FliS is a flagellar secretion chaperone, and the version targeted here comes from Succinivibrionaceae. Its site is a broad, mostly helical surface where hydrophobic patches sit among charged residues.

The target sequence: MYGRNLRAYQKTNLEAELSVADPHRIVQMMFEGLLERLAQIKGAIERKDYAYKADRVTKALGIVNGLQSALDRSQDPELYERMYALYDYLKELINRASMDLTMEPLDEAARLIAPIKQAWDKITPEAKAEAYARQHG

The starting design, a 76-residue minibinder with three helices: MSEFEREYAKLSGAARRFLDIALGDEPYDDEEFKEATEELAEALKRFVSRNYGNSSYSLSMIKGALENALEEYKSL

Co-folded model of the target and the binder:
């Protein structure tokens, strides 16, 4: 019946998601949260709510830092370096929007993340297994 | 066995700590958020590398998406 503090901002959905923690889903939630934070920063700039903007910027940068730090160089160093540079650029865009109080860098950040998130969303054990079976079928 | 269960519990705990701050509205300490970020990133790196990062299919899809994004902006 009663939830925890997590109920206050993500309700029981976060508790349910994390009770069967899937690292693929955790990263999906990070991409989703990042896009939501970018939209919230835009709204805060429009409303001139600079305290809320600063809070959302900190959280957006935290999500990007988490994604960047989770990169693993061992399998494909070239991909690692390019993804690392992409995340650095996302942080530059977010900081630019915050410093200049402009929204265009946030739109660019969202456009850069969208195809990465789309590709990540397609990577599932079932989808991978089904694609392999079709290619050999 | 207990090795997998420990890594799973560590990932779940780190994710809860990080996402509670990153997606929430509660007050937080900057140092706590930095620590939560580092813990989640390390747990994700270990778990994803061992379970997803070795898959050439997953790497190929991510590389393709990255190449498309970089081509569009030509600045990375």

All structures and effects on binding described here are computed, not measured. Every replacement is in the binder, and each design is compared with the working design, the best one so far.

## Design 1: Mid-helix threonine

With L44T, predicted affinity falls sharply. Binder Leu44, in helix 2, nestles against target Pro23, Ile26, Val27 and Ala70, whereas the variant cannot be placed reliably. Threonine is probably too short and polar for this greasy patch. The starting design stays.

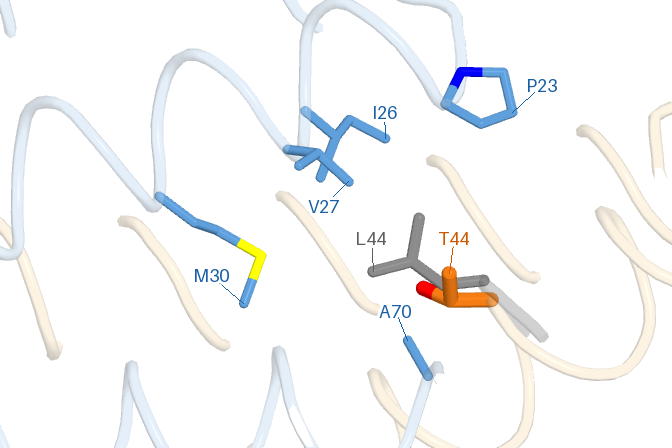
L44T, with the old side chain in gray, the new one in orange, and target Pro23, Ile26, Val27, Met30 and Ala70 in blue. The close-ups each come from a single predicted structure, whose polar contacts are dashed; some don't hold up in repeat predictions, and the text doesn't count them.

## Design 2: Aromatics out and in

Y8V+A15F+F33L+Y73N ranks far worse. It removes rings that meet target Val20, Lys59 and Arg111, and adds one where a small alanine faces target Ile26. No dependable binding geometry emerges, and no replacement can be blamed individually.

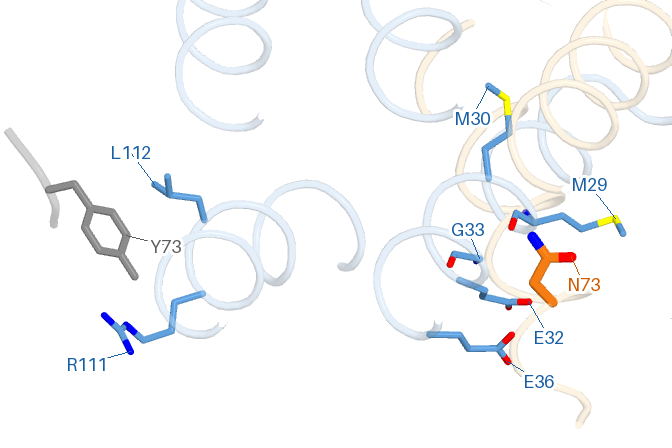
Y73N, laid onto the earlier pose, with target residues including Arg111 and Leu112.

## Design 3: Glutamines and rings

The calculation disfavors Y8F+D20Q+K45Q+M61Y. Binder Tyr8 originally hydrogen-bonds to the backbone of target Ser19, while the lysine meets target Asp72 and the methionine target Ile123. Losing the tyrosine hydroxyl may matter, but the new arrangement is too uncertain to tell.

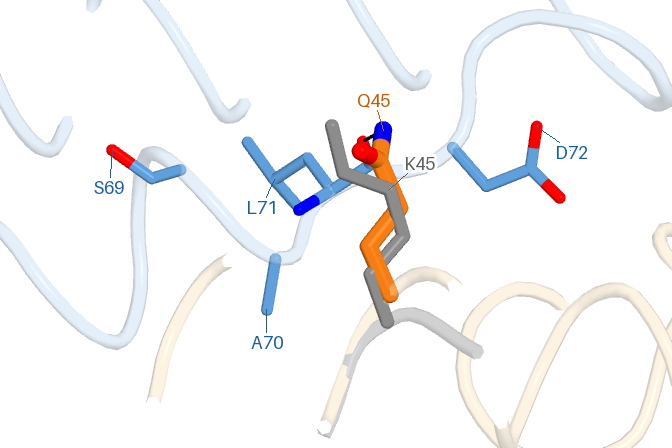
K45Q beside target Ser69, Ala70, Leu71 and Asp72.

## Design 4: Loops and helix 3

D25Y+S55F+L66H makes the modelled interface deteriorate badly, leaving no trustworthy placement. It removes the aspartate that pairs with target Arg56 and puts polar histidine where leucine lies against target Leu79, Met83 and Leu86. Either could be costly.

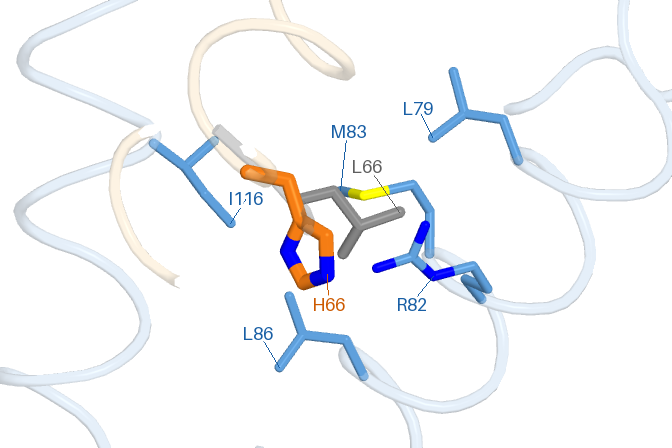
L66H among target Leu79, Arg82, Met83, Leu86 and Ile116.

## Design 5: Along helix 3

A65M+E67Q+L70Q ranks worse. Binder Ala65 rests on target Ile116 and binder Leu70 on target Arg82, while the glutamate has no regular partner. Methionine might crowd the alanine's spot, though the variant's contacts cannot be read with confidence.

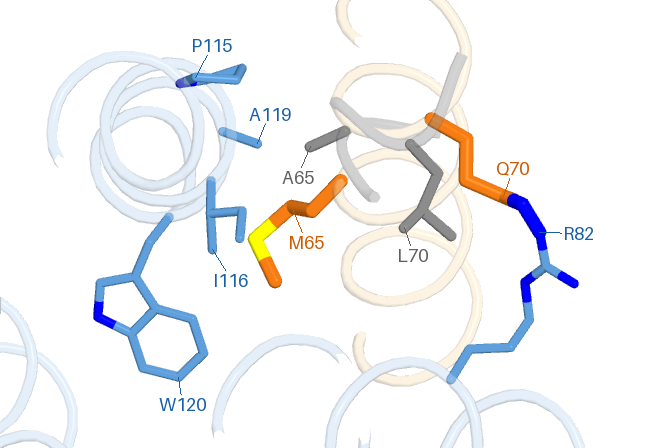
A65M and L70Q with target Arg82, Pro115, Ile116, Ala119 and Trp120.

## Design 6: A loop glycine

Predicted affinity decreases with G24D. The backbone of binder Gly24 hydrogen-bonds to target Arg56 and Lys59. An acid might seem suited to those positive neighbors, yet the variant finds no convincing fit. The loop may need a backbone shape that glycine adopts more easily.

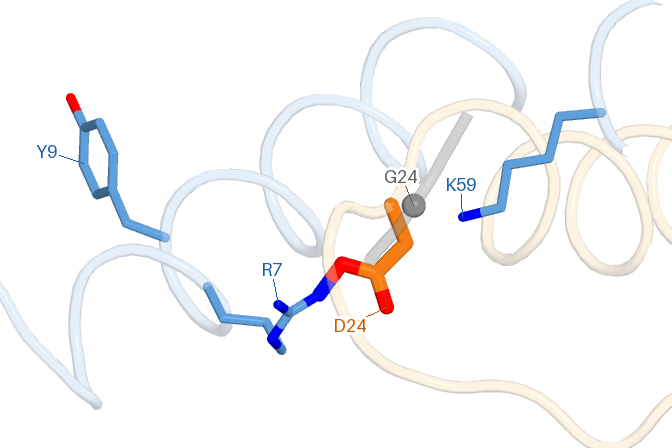
G24D with target Arg7, Tyr9 and Lys59.

## Design 7: A loop serine

With S56L, predicted affinity rises. The serine, between helices 2 and 3, has no lasting contact, and leucine only grazes target Ala131, which hardly explains the gain. This becomes the working design.

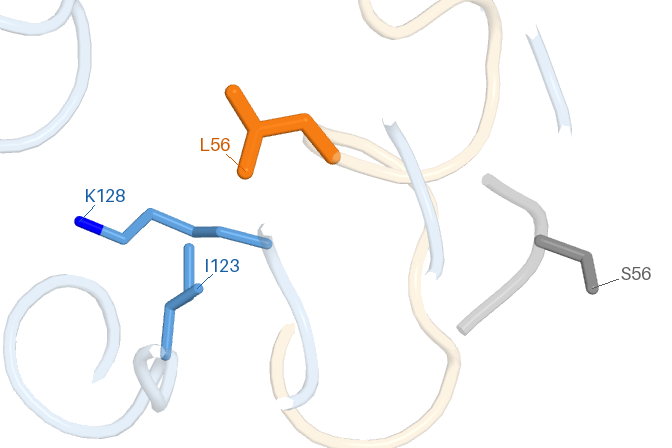
S56L near target Ile123 and Lys128, with the old binder laid onto the new pose.

## Design 8: Hydrophobic shapes

F18Y+F33L+L40I+Y57A is strongly disfavored by the calculation. Binder Phe18 and Leu40 cover target Met30, and binder Phe33 lies over target Thr58, Lys59 and Gly62. The variant has no reliable placement, perhaps because this packing tolerates little change in shape or polarity.

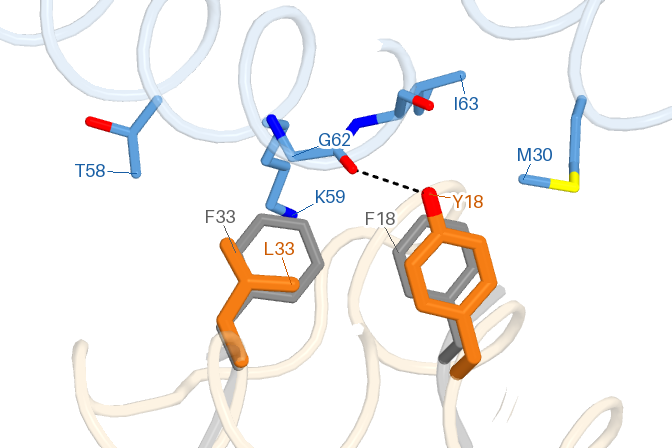
F18Y and F33L with target Met30, Thr58, Lys59, Gly62 and Ile63.

## Design 9: Resizing side chains

Y8W+I21V+L44M+F47L sends predicted affinity steeply down. In the working design, binder Tyr8 hydrogen-bonds to the target backbone at Val20 and Ala21, and binder Leu44 and Phe47 meet target Pro23. The new complex is poorly defined, suggesting that hydrophobic character alone is insufficient.

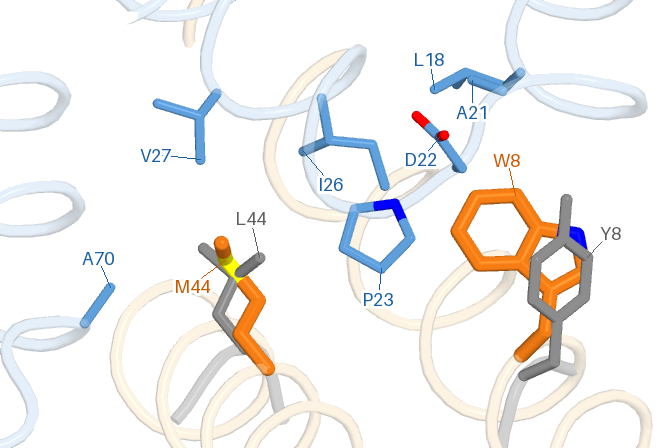
Y8W and L44M with target residues including Ala21, Pro23, Val27 and Ala70.

## Design 10: A helix 1 serine

S12A ranks worse. The serine's hydrogen bond to the backbone of target Leu18 gives way to a faint touch on target Leu18 and Ala21. Elsewhere, binder Ser49 gains a hydrogen bond to target Asp72. With contacts both lost and gained, the cause is unclear.

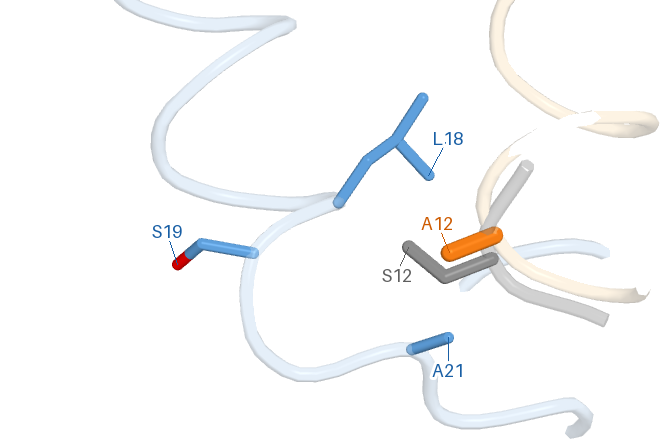
S12A beside target Leu18, Ser19 and Ala21.

## Design 11: Helices 1 and 2

Under Y8W+A15F+F33Q, the modelled interface deteriorates severely. Binder Ala15 fits against target Leu18 and Ile26, where phenylalanine may lack room. The tyrosine hydroxyl near target Ala21 and the ring over target Gly62 also disappear, and no credible pose separates these effects.

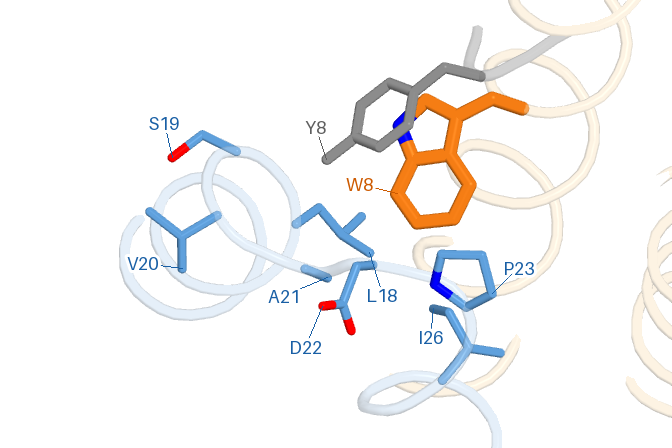
Y8W with target Leu18 through Pro23, and Ile26.

## Design 12: Near the amino terminus

F4L lowers predicted affinity. Binder Phe4 leans on target Tyr132, whereas leucine only brushes target Gln135 and His136. Binder Tyr8 also loses its hydrogen bond to target Ala21, so the aromatic pairing may help seat this end of helix 1.

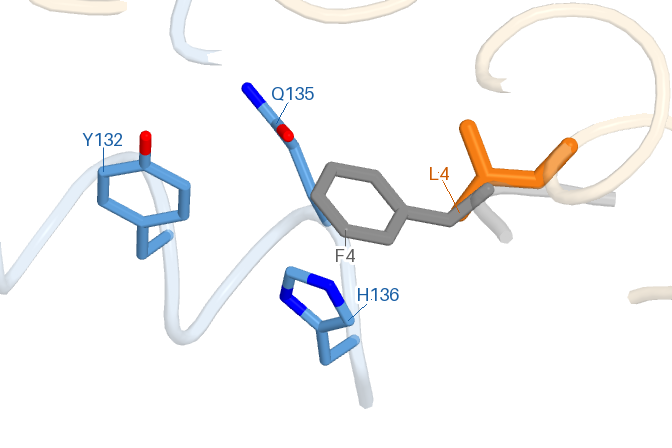
F4L with target Tyr132, Gln135 and His136.

## Design 13: Shifting polarity

Y8F+L11N+F33L ranks far worse, and its binding geometry is unresolved. Binder Leu11 normally covers target Pro23 and Ile26, an unlikely home for polar asparagine. The missing hydroxyl at binder position 8 and ring at 33 could also contribute.

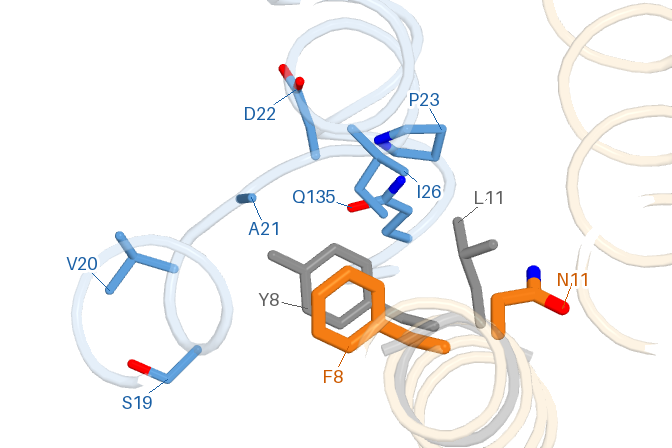
Y8F and L11N with target residues including Val20, Ala21, Pro23 and Ile26.

## Design 14: Across the chain

The calculation heavily disfavors Y8L+G24D+Y57V+E67Y. It repeats the glycine replacement that hurt by itself and removes the tyrosine that bonds to target Val20 and Ala21. Without a dependable structure, their shares remain unknown.

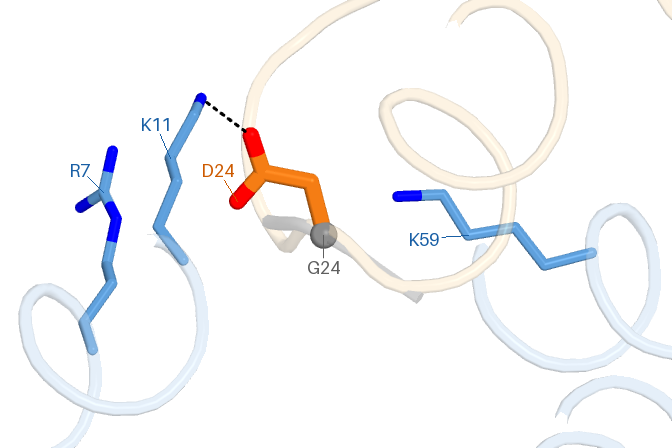
G24D with target Arg7, Lys11 and Lys59.

## Design 15: Acids and an amide

The modelled interface improves with D30L+N51H+E72I. In helix 2, binder His51 keeps asparagine's hydrogen bond to target His136 and adds packing against it. Where the acids had no stable partners, binder Leu30 skims target Thr58 and binder Ile72 remains unengaged. The histidine ring is a plausible contributor, though untested alone. All three replacements join the working design.

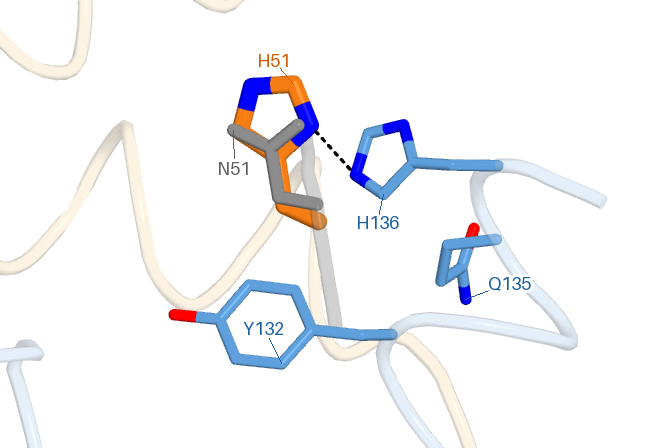
N51H with target Tyr132, Gln135 and His136.

## Design 16: Hydroxyls and size

Predicted affinity increases with S12L+E26D+Y57F+A65G. Binder Leu12 trades the hydrogen bond to target Leu18 for light contact, so that bond is dispensable here. Binder Phe57 stays on target Trp120 but gives up the tyrosine's other contacts, including a bond to the backbone of target His24.

Binder Gly65 only grazes target Ile116 and its neighbors, and binder Asp26 has no steady partner. These thinner contacts do not explain the gain. All four replacements are carried forward.

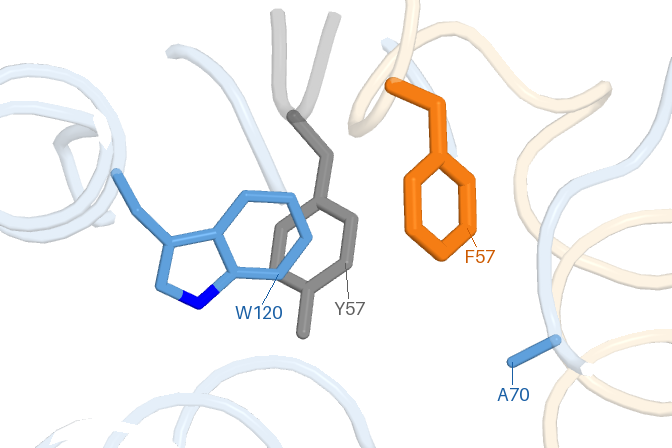
Y57F with target Ala70 and Trp120, the old binder laid onto the new pose.

## Design 17: Toward the carboxyl terminus

G65V+L70S+I72Y+L76Y ranks far worse. Local packing grows, with binder Val65 against target Pro115, Ile116 and Ala119, and binder Tyr76 against target Tyr89 and Glu108. However, binder Leu44 loses target Ile26, and binder His51 loses its hydrogen bond to target His136. Added bulk may shift the binder off these other patches.

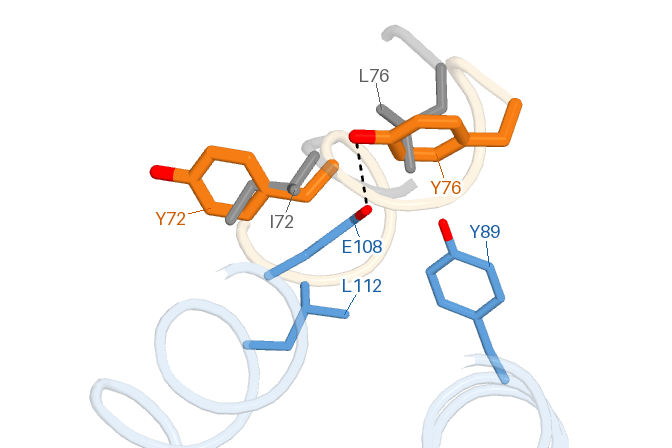
L76Y and I72Y with target Tyr89, Glu108 and Leu112, the old binder laid onto the new pose.

## Design 18: Around the second loop

F47M+H51F+L56H+K63R brings a large fall in predicted affinity. Binder Phe51 meets target Gln135, without the former hydrogen bond to target His136. Binder Arg63 preserves the salt bridge to target Asp76 but sits close to positively charged target Arg82. Both the lost bond and repulsion may contribute.

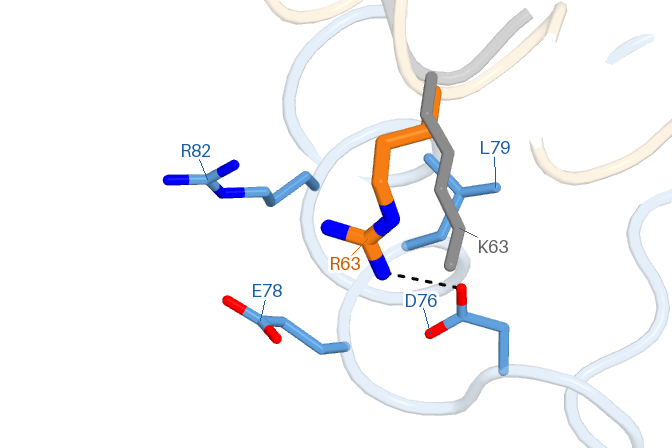
K63R among target Asp76, Glu78, Leu79 and Arg82.

## Design 19: Helices 1 and 3

F4Y+D20S+L66K is strongly disfavored by the calculation. Binder Lys66 gains a salt bridge to target Asp76 but loses leucine's contact with target Met83, while the ring at binder position 4 moves from target Tyr132 to His136. The new charge pair apparently cannot offset the disturbed packing.

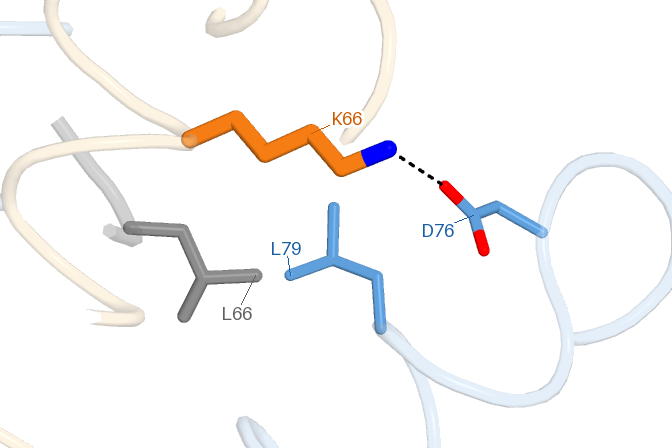
L66K with target Asp76 and Leu79, the old binder laid onto the new pose.

## What FliS wants from a binder

Design 16 is the best overall and ranks far better than the start. It carries S12L+E26D+D30L+N51H+S56L+Y57F+A65G+E72I.

Its sequence: MSEFEREYAKLLGAARRFLDIALGDDPYDLEEFKEATEELAEALKRFVSRHYGNSLFSLSMIKGGLENALEIYKSL

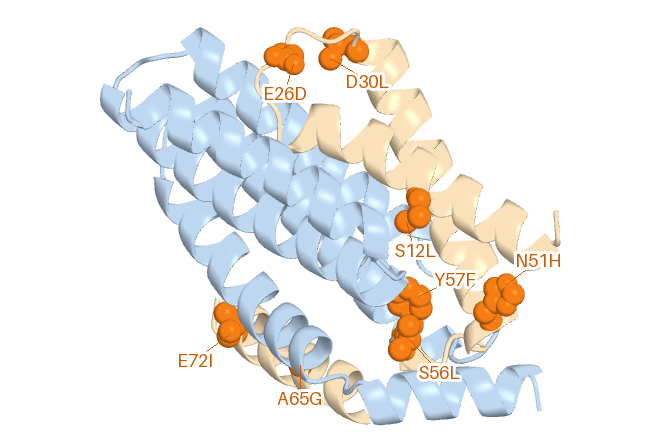
The final complex, with the target pale blue, the binder pale orange and side chains that differ from the start as orange spheres.

The predictions favor a closely fitted hydrophobic face: binder Leu11, Ala15, Leu44 and Phe47 around target Pro23 and Ile26, and binder Phe18 and Phe33 over target Gly62. Polar contacts border it, with binder Tyr8 bonding to the target backbone, binder Asp25 pairing with target Arg56, and binder Lys63 with target Asp76.

Single replacements give the clearest evidence, favoring leucine at binder positions 44 and 56, glycine at 24 and phenylalanine at 4. Combined replacements suggest, less firmly, tyrosine at 8, phenylalanine at 33, a hydrogen-bonding side chain at 51, small residues at 15 and 65, and leucine at 66.

The calculations argue against putting polar groups on hydrophobic patches, enlarging side chains in close quarters, and gaining local contacts at the expense of packing elsewhere.